The target is antibiotic biosynthesis monooxygenase from Actinomycetes: MNESSAYVQVATIVAKTGDEDAVGRLLSECVAPSRAEAGVLRYDLARSARDPRRFVVYEVYRDRAARDAHRDSEHVQRLIVGDVLKRAETVEIAPFVPVSELV

The starting nanobody, numbered sequentially, is: QVQLVESGGRLVQTGGSLRLSCAASGDAQSTDATGWFRQAPGKEREFVAAIFWRHGLKYYADSVAGRFTISRDNAKNTVALQMNSLKPEDTAIYYCAAFYVSSDGTIKLYWGQGTQVTVSS

Modelled complex:
């Protein structure tokens, strides 16, 4: 267990023009229930200061299984899969490894 | 670059069945998740069904639950949507969407161009 590293990812969502505020609200609604998951160590949403269509979520999970459980959760299925994705121009999720103590 | 191609859309009568297929092409490495969305004339695109490849978990919109089944065929690298008990309200352009893992580990969302399903009364 202690040799397993935290699973870190950054999701970048660019909303379609005209859907910016809806995407922001839906992503915001996803924050509290995501943070309540036992395996979610961090879940931070930000909106670009320069491009109001662009959002990032900094996500830290205890392990890969915790990240998979988050993806399968009711709130992700309802808010992200069921709604945000149809309003997004692009969605990109990039993996990272921790450099500082963030887990 | 990943390209998604839907097939199988056609005219069917109410109560009929139809099977849609989504095939990936290009430089796709592995699929993280695949889903189906639909858009009826004058309406917003809506979620229909999704399958996650690692666990095989499936999700359905309430409006299609019990009538539609999403499945994958690893031999053909395709995802299918079996649509039973079709209703006129199911008339729409059906789009395949998928998250694919690129060679650098980044997961990106791709959309197909759609296939028309028409359910006559």
């Amino acid at each position: 267990m202690n040799e397993s590293s935290a699973y870190v990812q950054v999701a970048t969502i660019v909303a379609k023009t005209g859907d910016e505020d809806a995407v922001g609200r839906l992503l915001s609604e996803c924050v509290a229930p995501s943070r309540a998951e036992a395996g979610v160590l961090r879940y931070d949403l930000a909106r670009s200061a320069r491009d109001p269509r662009r959002f990032v979520v900094y996500e830290v999970y205890r392990d890969r299984a915790a990240r998979d459980a988050h993806r399968d959760s009711e709130h992700v299925q309802r808010l992200i899969v069921g709604d945000v994705l149809k309003r997004a121009e692009t969605v990109e999720i990039a993996p990272f490894v921790p450099v500082s103590e963030l887990v | 670059q990943v390209q998604l191609v839907e097939s199988g859309g056609r005219l069917v009568q109410t109560g009929g069945s139809l099977r849609l297929s989504c095939a990936a092409s290009g430089d796709a490495q592995s699929t993280d998740a695949t889903g189906w969305f639909r858009q009826a004339p004058g309406k917003e695109r809506e979620f229909v069904a999704a399958i996650f490849w690692r666990h095989g978990l499936k999700y359905y919109a309430d409006s299609v639950a019990g009538r539609f089944t999403i499945s994958r065929d690893n031999a053909k690298n395709t995802v299918a949507l079996q649509m039973n008990s079709l209703k006129p309200e199911d008339t729409a352009i059906y789009y395949c969407a998928a998250f694919y893992v690129s060679s650098d580990g980044t997961i990106k969302l791709y959309w197909g161009q759609g296939t028309q399903v028409t359910v006559s009364s």

All structures and outcomes here are computational predictions about the interface, not measurements.

## Candidate 1

Between the starting design and the F52Y+K58T+D104L+R108-bearing variant (F52Y+K58T+D104L+K108R), the better predicted binder is the variant, by far. Y52 still rests on target R71 but adds a hydrogen bond to target Q77, and R108 gains a salt bridge to target E92. These polar bonds plausibly explain the gain, since T58 and L104 make little or no contact. This variant becomes the baseline, on which candidates are built until one improves on it.

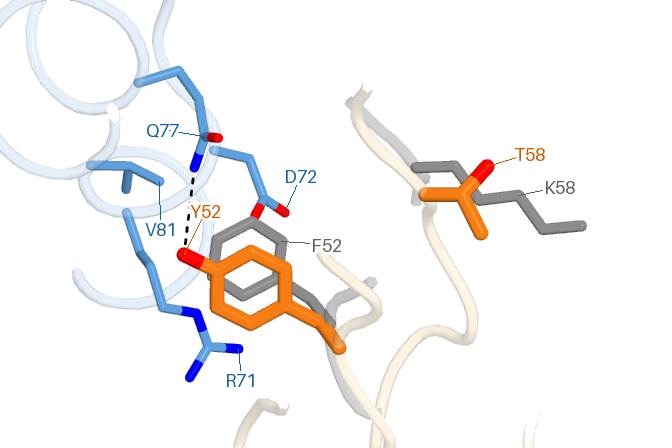
F52Y+K58T near target R71, D72, Q77 and V81, with old side chains gray, new ones orange and target residues blue. Throughout, dashed lines are the polar contacts of just the one model drawn; some don't hold up in repeat predictions, and the text doesn't count them.

## Candidate 2

Compared with the baseline, D32P+F99L+L104F+G105S gives much looser predicted binding. No reliable complex emerges. Proline cannot keep D32's salt bridge to target R71, which may contribute.

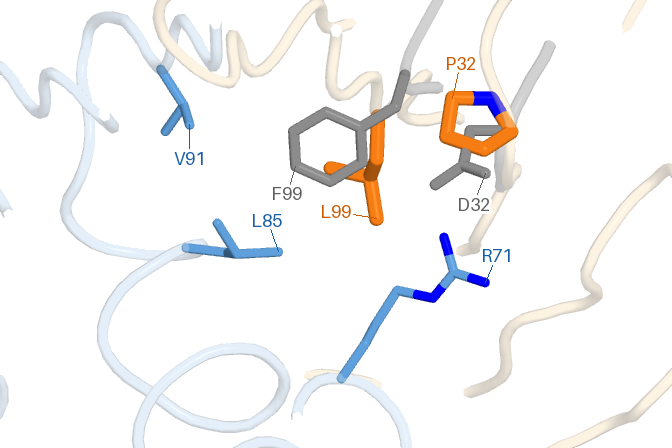
F99L+D32P, overlaid on the baseline pose, near target R71, L85 and V91.

## Candidate 3

With D32S+G105T+I107N+L109R, predicted recognition is far poorer than the baseline's. The binder's placement is uncertain. Likely costs are the lost acid at position 32 and a charge where L109 meets hydrophobic target V91.

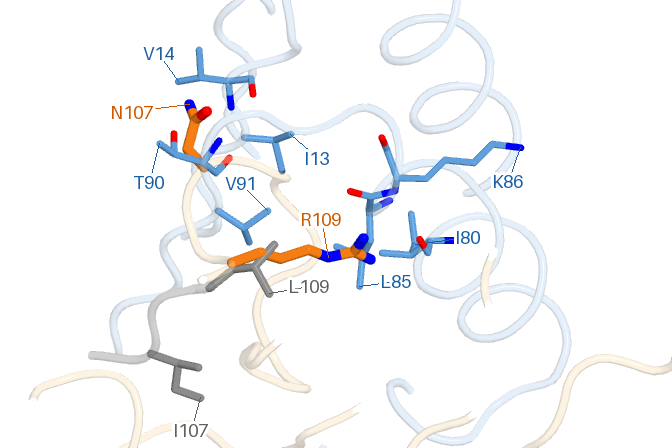
I107N+L109R, overlaid on the baseline pose, near target L85, T90 and V91.

## Candidate 4

The prediction places R54L+T106N+R108I far below the baseline. R54's salt bridge to target D68 and R108's to target E92 both vanish. The binder shifts, and its F37 leaves target L85 and K86, suggesting that charge pairs help hold it in position.

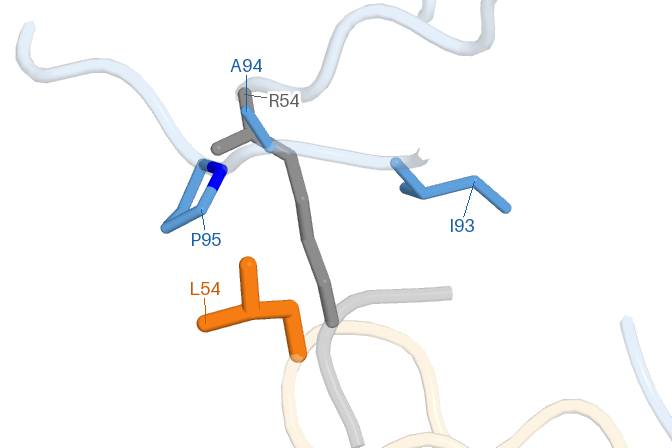
R54L near target I93, A94 and P95, with the old binder overlaid on the new pose.

## Candidate 5

For D32E+A33L+R54E, predicted affinity goes up. R54 pairs with target D68 but lies near the positive target R64; E54 instead pairs with target R71, though it too has a like-charged neighbor, D68. The longer E32 reaches target R67, and L33 adds hydrophobic contact with target V81. Charge matching and packing may both help, and all three replacements enter the baseline.

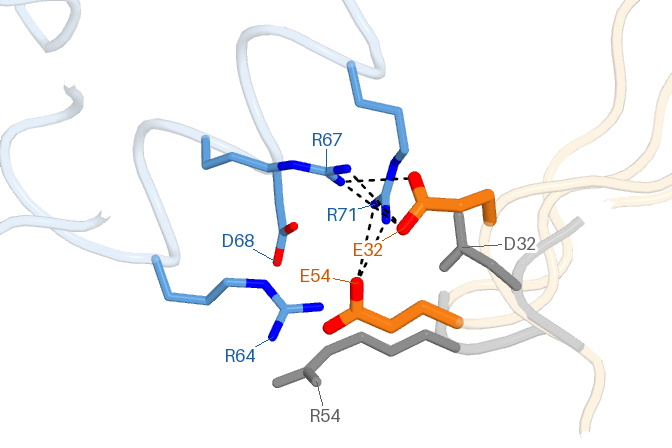
R54E+D32E near target R64, R67, D68 and R71.

## Candidate 6

Between the baseline and Y59S+I107L+L109N, the baseline is predicted to bind far better. S59 scarcely reaches target Q77, where Y59 rests, while L107 keeps isoleucine's contacts. N109 adds a hydrogen bond to the backbone of target V91 but leaves target L85. The lost packing probably outweighs the new bond.

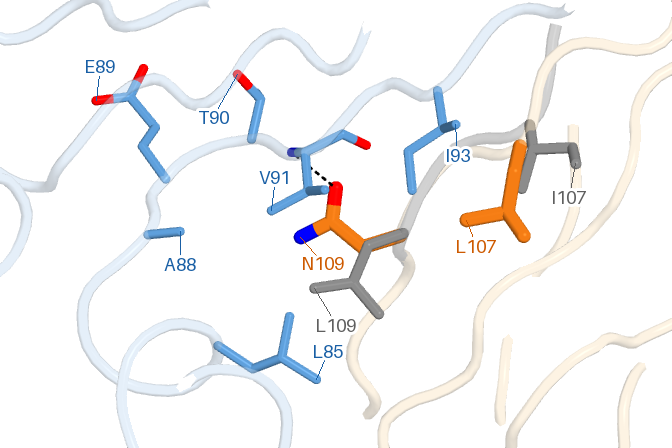
L109N+I107L near target L85, T90, V91 and I93.

## Candidate 7

Relative to the baseline, Y52F+H55N+L109W loosens predicted binding. F52 lacks the hydroxyl that bonds to target Q77. N55 keeps a hydrogen bond to target D72 but loses histidine's packing there. W109 preserves leucine's contacts, yet binder R45 leaves target K86, perhaps because of the added bulk.

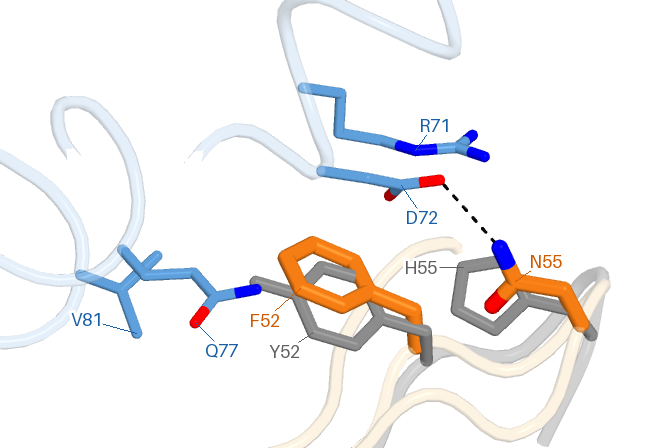
Y52F+H55N near target R71, D72 and Q77.

## Candidate 8

In the Y59A+T106Y+R108I variant, modelled recognition is much poorer than in the baseline. There is no dependable pose to inspect. Removing Y59's ring from target Q77 and R108's charge from target E92 echoes candidates 6 and 4, so both are suspects.

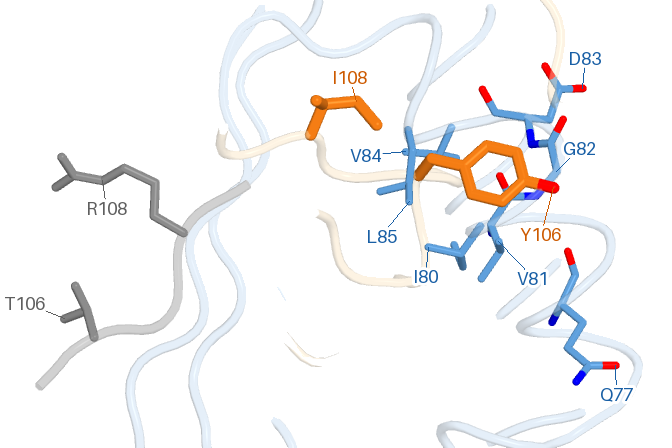
T106Y+R108I, overlaid on the baseline pose, with target Q77, V81 and L85.

## Candidate 9

Computation ranks E32D+H55S+I107Y below the baseline. D32 trades target R67 for R71, and Y107 keeps the contacts with target I93. The small S55 loses both the hydrogen bond and the packing at target D72, a plausible cause, although binder Y52 also releases target Q77.

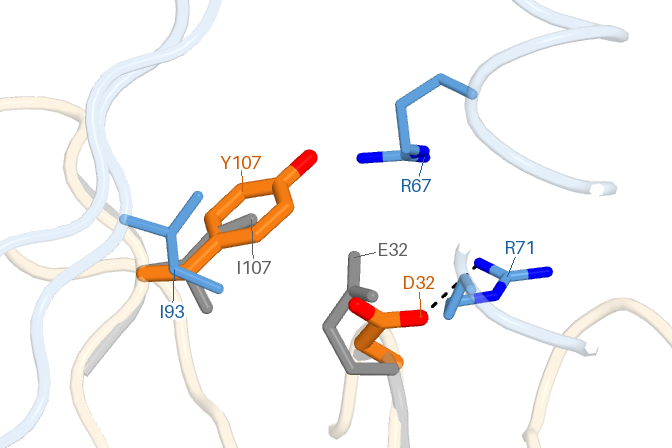
I107Y+E32D near target R67, R71 and I93.

## Candidate 10

With Y52D+F99D+I107F, expected affinity falls sharply. The complex cannot be modelled with confidence. F99 lies against target L85 and V91, where an aspartate would probably shed water without finding a compensating charge.

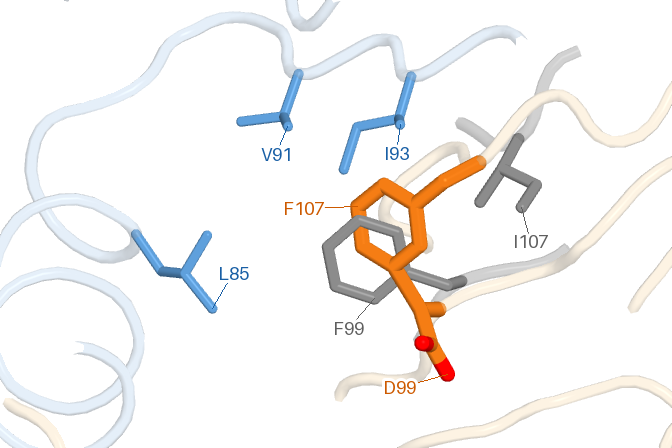
I107F+F99D near target L85, V91 and I93.

## Candidate 11

Of the baseline and T34I+E54S+H55S+I107Y, the better predicted binder is the baseline. The serines give up the salt bridge to target R71 and the hydrogen bond to target D72, presumably for lack of charge and reach. Y107 retains its backbone bond to target I93 but not its packing, and position 34 makes no lasting contact either way.

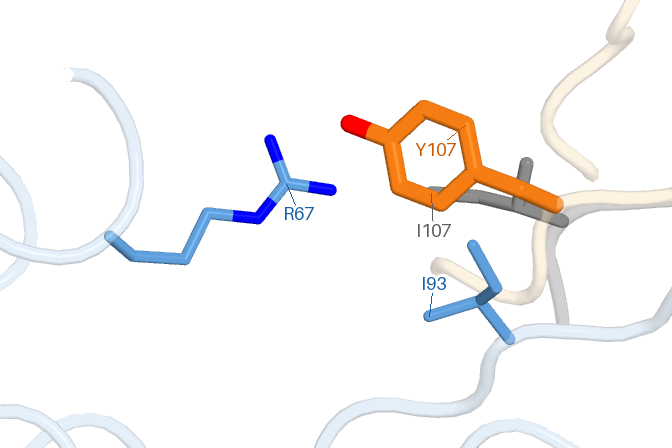
I107Y near target R67 and I93.

## Candidate 12

Against the baseline, A50K+F99E+G105Y+T106A produces far weaker computed binding. No trustworthy pose results. Position 50 borders target V81 and position 99 faces target L85 and V91, so charges beside hydrophobic surface are a likely problem.

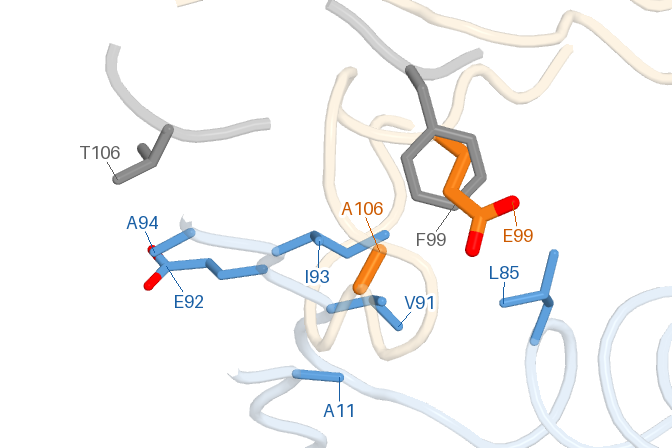
F99E+T106A, overlaid on the baseline pose, near target L85, V91 and A94.

## Candidate 13

For E32D+E54R+H55S+T106V, predicted recognition falls far short of the baseline's. R54 turns an attraction to target R71 into likely repulsion from target R64 and R71, and S55 loses target D72. V106 moves from target A94 to E92, while binder R108 loses its salt bridge. No single loss can be assigned the blame.

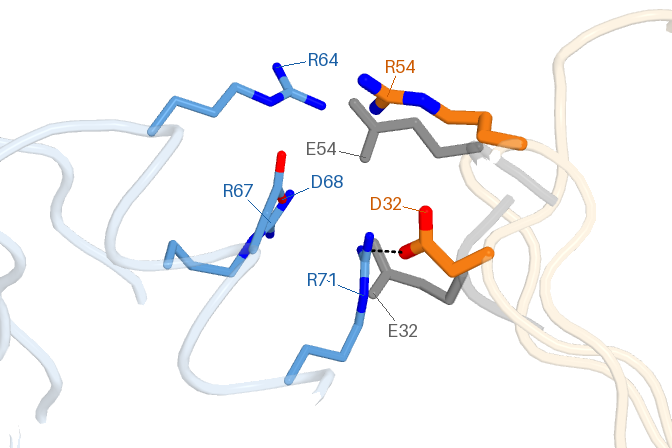
E54R+E32D near target R64, R67, D68 and R71.

## Candidate 14

Modelling puts L33A+F99G+I107S+L109T far beneath the baseline. The binder finds no convincing placement. Every replacement shrinks a hydrophobic side chain, presumably stripping away the packing against target V81, L85, V91 and I93.

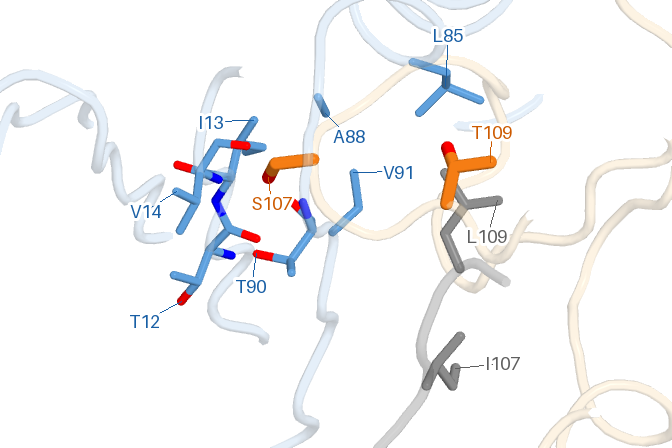
I107S+L109T, overlaid on the baseline pose, near target L85, T90 and V91.

## Candidate 15

With F99L+Y100V+T106V, predicted affinity rises. V106 lies against target E92 and A94, where threonine meets only A94. L99 stays hydrophobic but merely grazes target L85 and V91, and position 100 has no stable contact before or after. Binder E32 and Y52 also engage target R71 more closely. The contacts do not single out a cause, and all three replacements join the baseline.

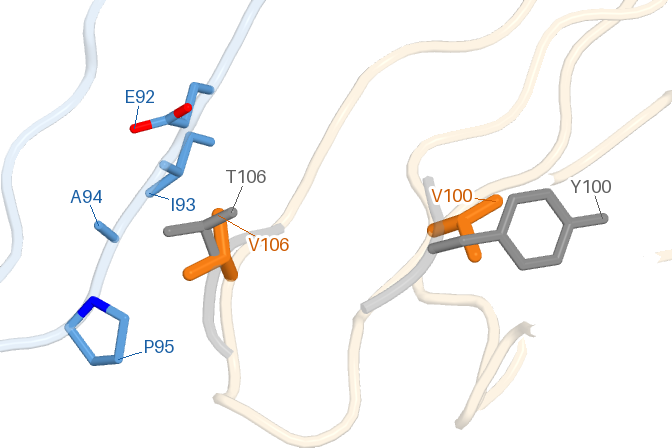
T106V+Y100V near target E92, I93, A94 and P95.

## Candidate 16

Between Y52D+V106L+L109P and the baseline, the prediction favors the baseline. D52 swaps tyrosine's packing and hydrogen bond at target R71 for a salt bridge, but sits near the negative target D72. L106 keeps valine's contacts. P109 still touches target V91, but proline has no amide hydrogen and the backbone bond disappears, probably at a cost.

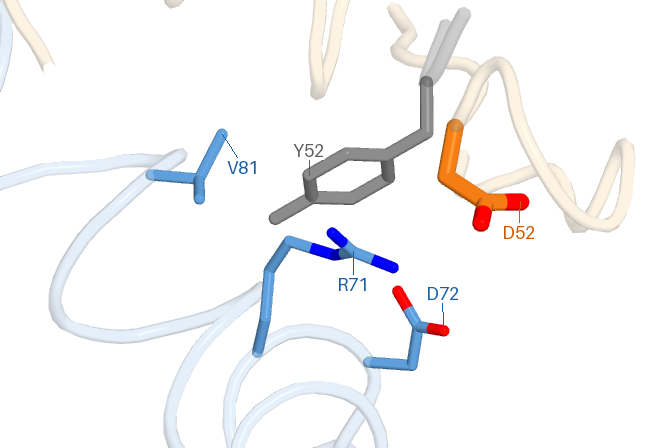
Y52D near target R71, D72 and V81.

## The final design

Candidate 15 is best overall, and is predicted to bind far better than the start. It combines the replacements of candidates 1, 5 and 15: QVQLVESGGRLVQTGGSLRLSCAASGDAQSTELTGWFRQAPGKEREFVAAIYWEHGLTYYADSVAGRFTISRDNAKNTVALQMNSLKPEDTAIYYCAALVVSSLGVIRLYWGQGTQVTVSS

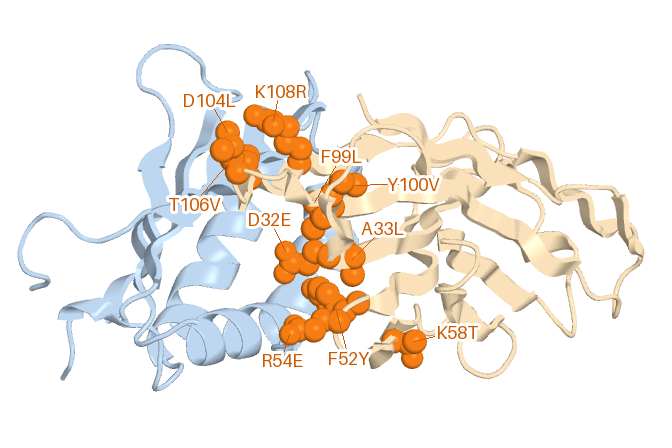
The final complex, with the target pale blue, the binder pale orange and side chains that differ from the start as orange spheres.

## What this target wants

Because replacements come in groups, preferences at single positions are inferences. At the target's charged helix, the predictions favor glutamates at binder positions 32 and 54, facing target R67 and R71. They also favor Y52 against target R71, H55 bonded to target D72 and Y59 on target Q77.

Along the target's strand, binder I107 and L109 combine backbone hydrogen bonds with hydrophobic packing on target I93 and V91. R108 supplies a positive partner for target E92, and V106 covers target E92 and A94. Between these regions, binder L33 and F47 meet target V81, F37 and W111 meet target K86, and E44 pairs with target R87. Binder position 99 accepts leucine as well as phenylalanine.

The predictions disfavor binders with an acid or glycine at 99, a polar residue or proline at 109, small side chains at 55 or 59, or no charge at 32 or 108.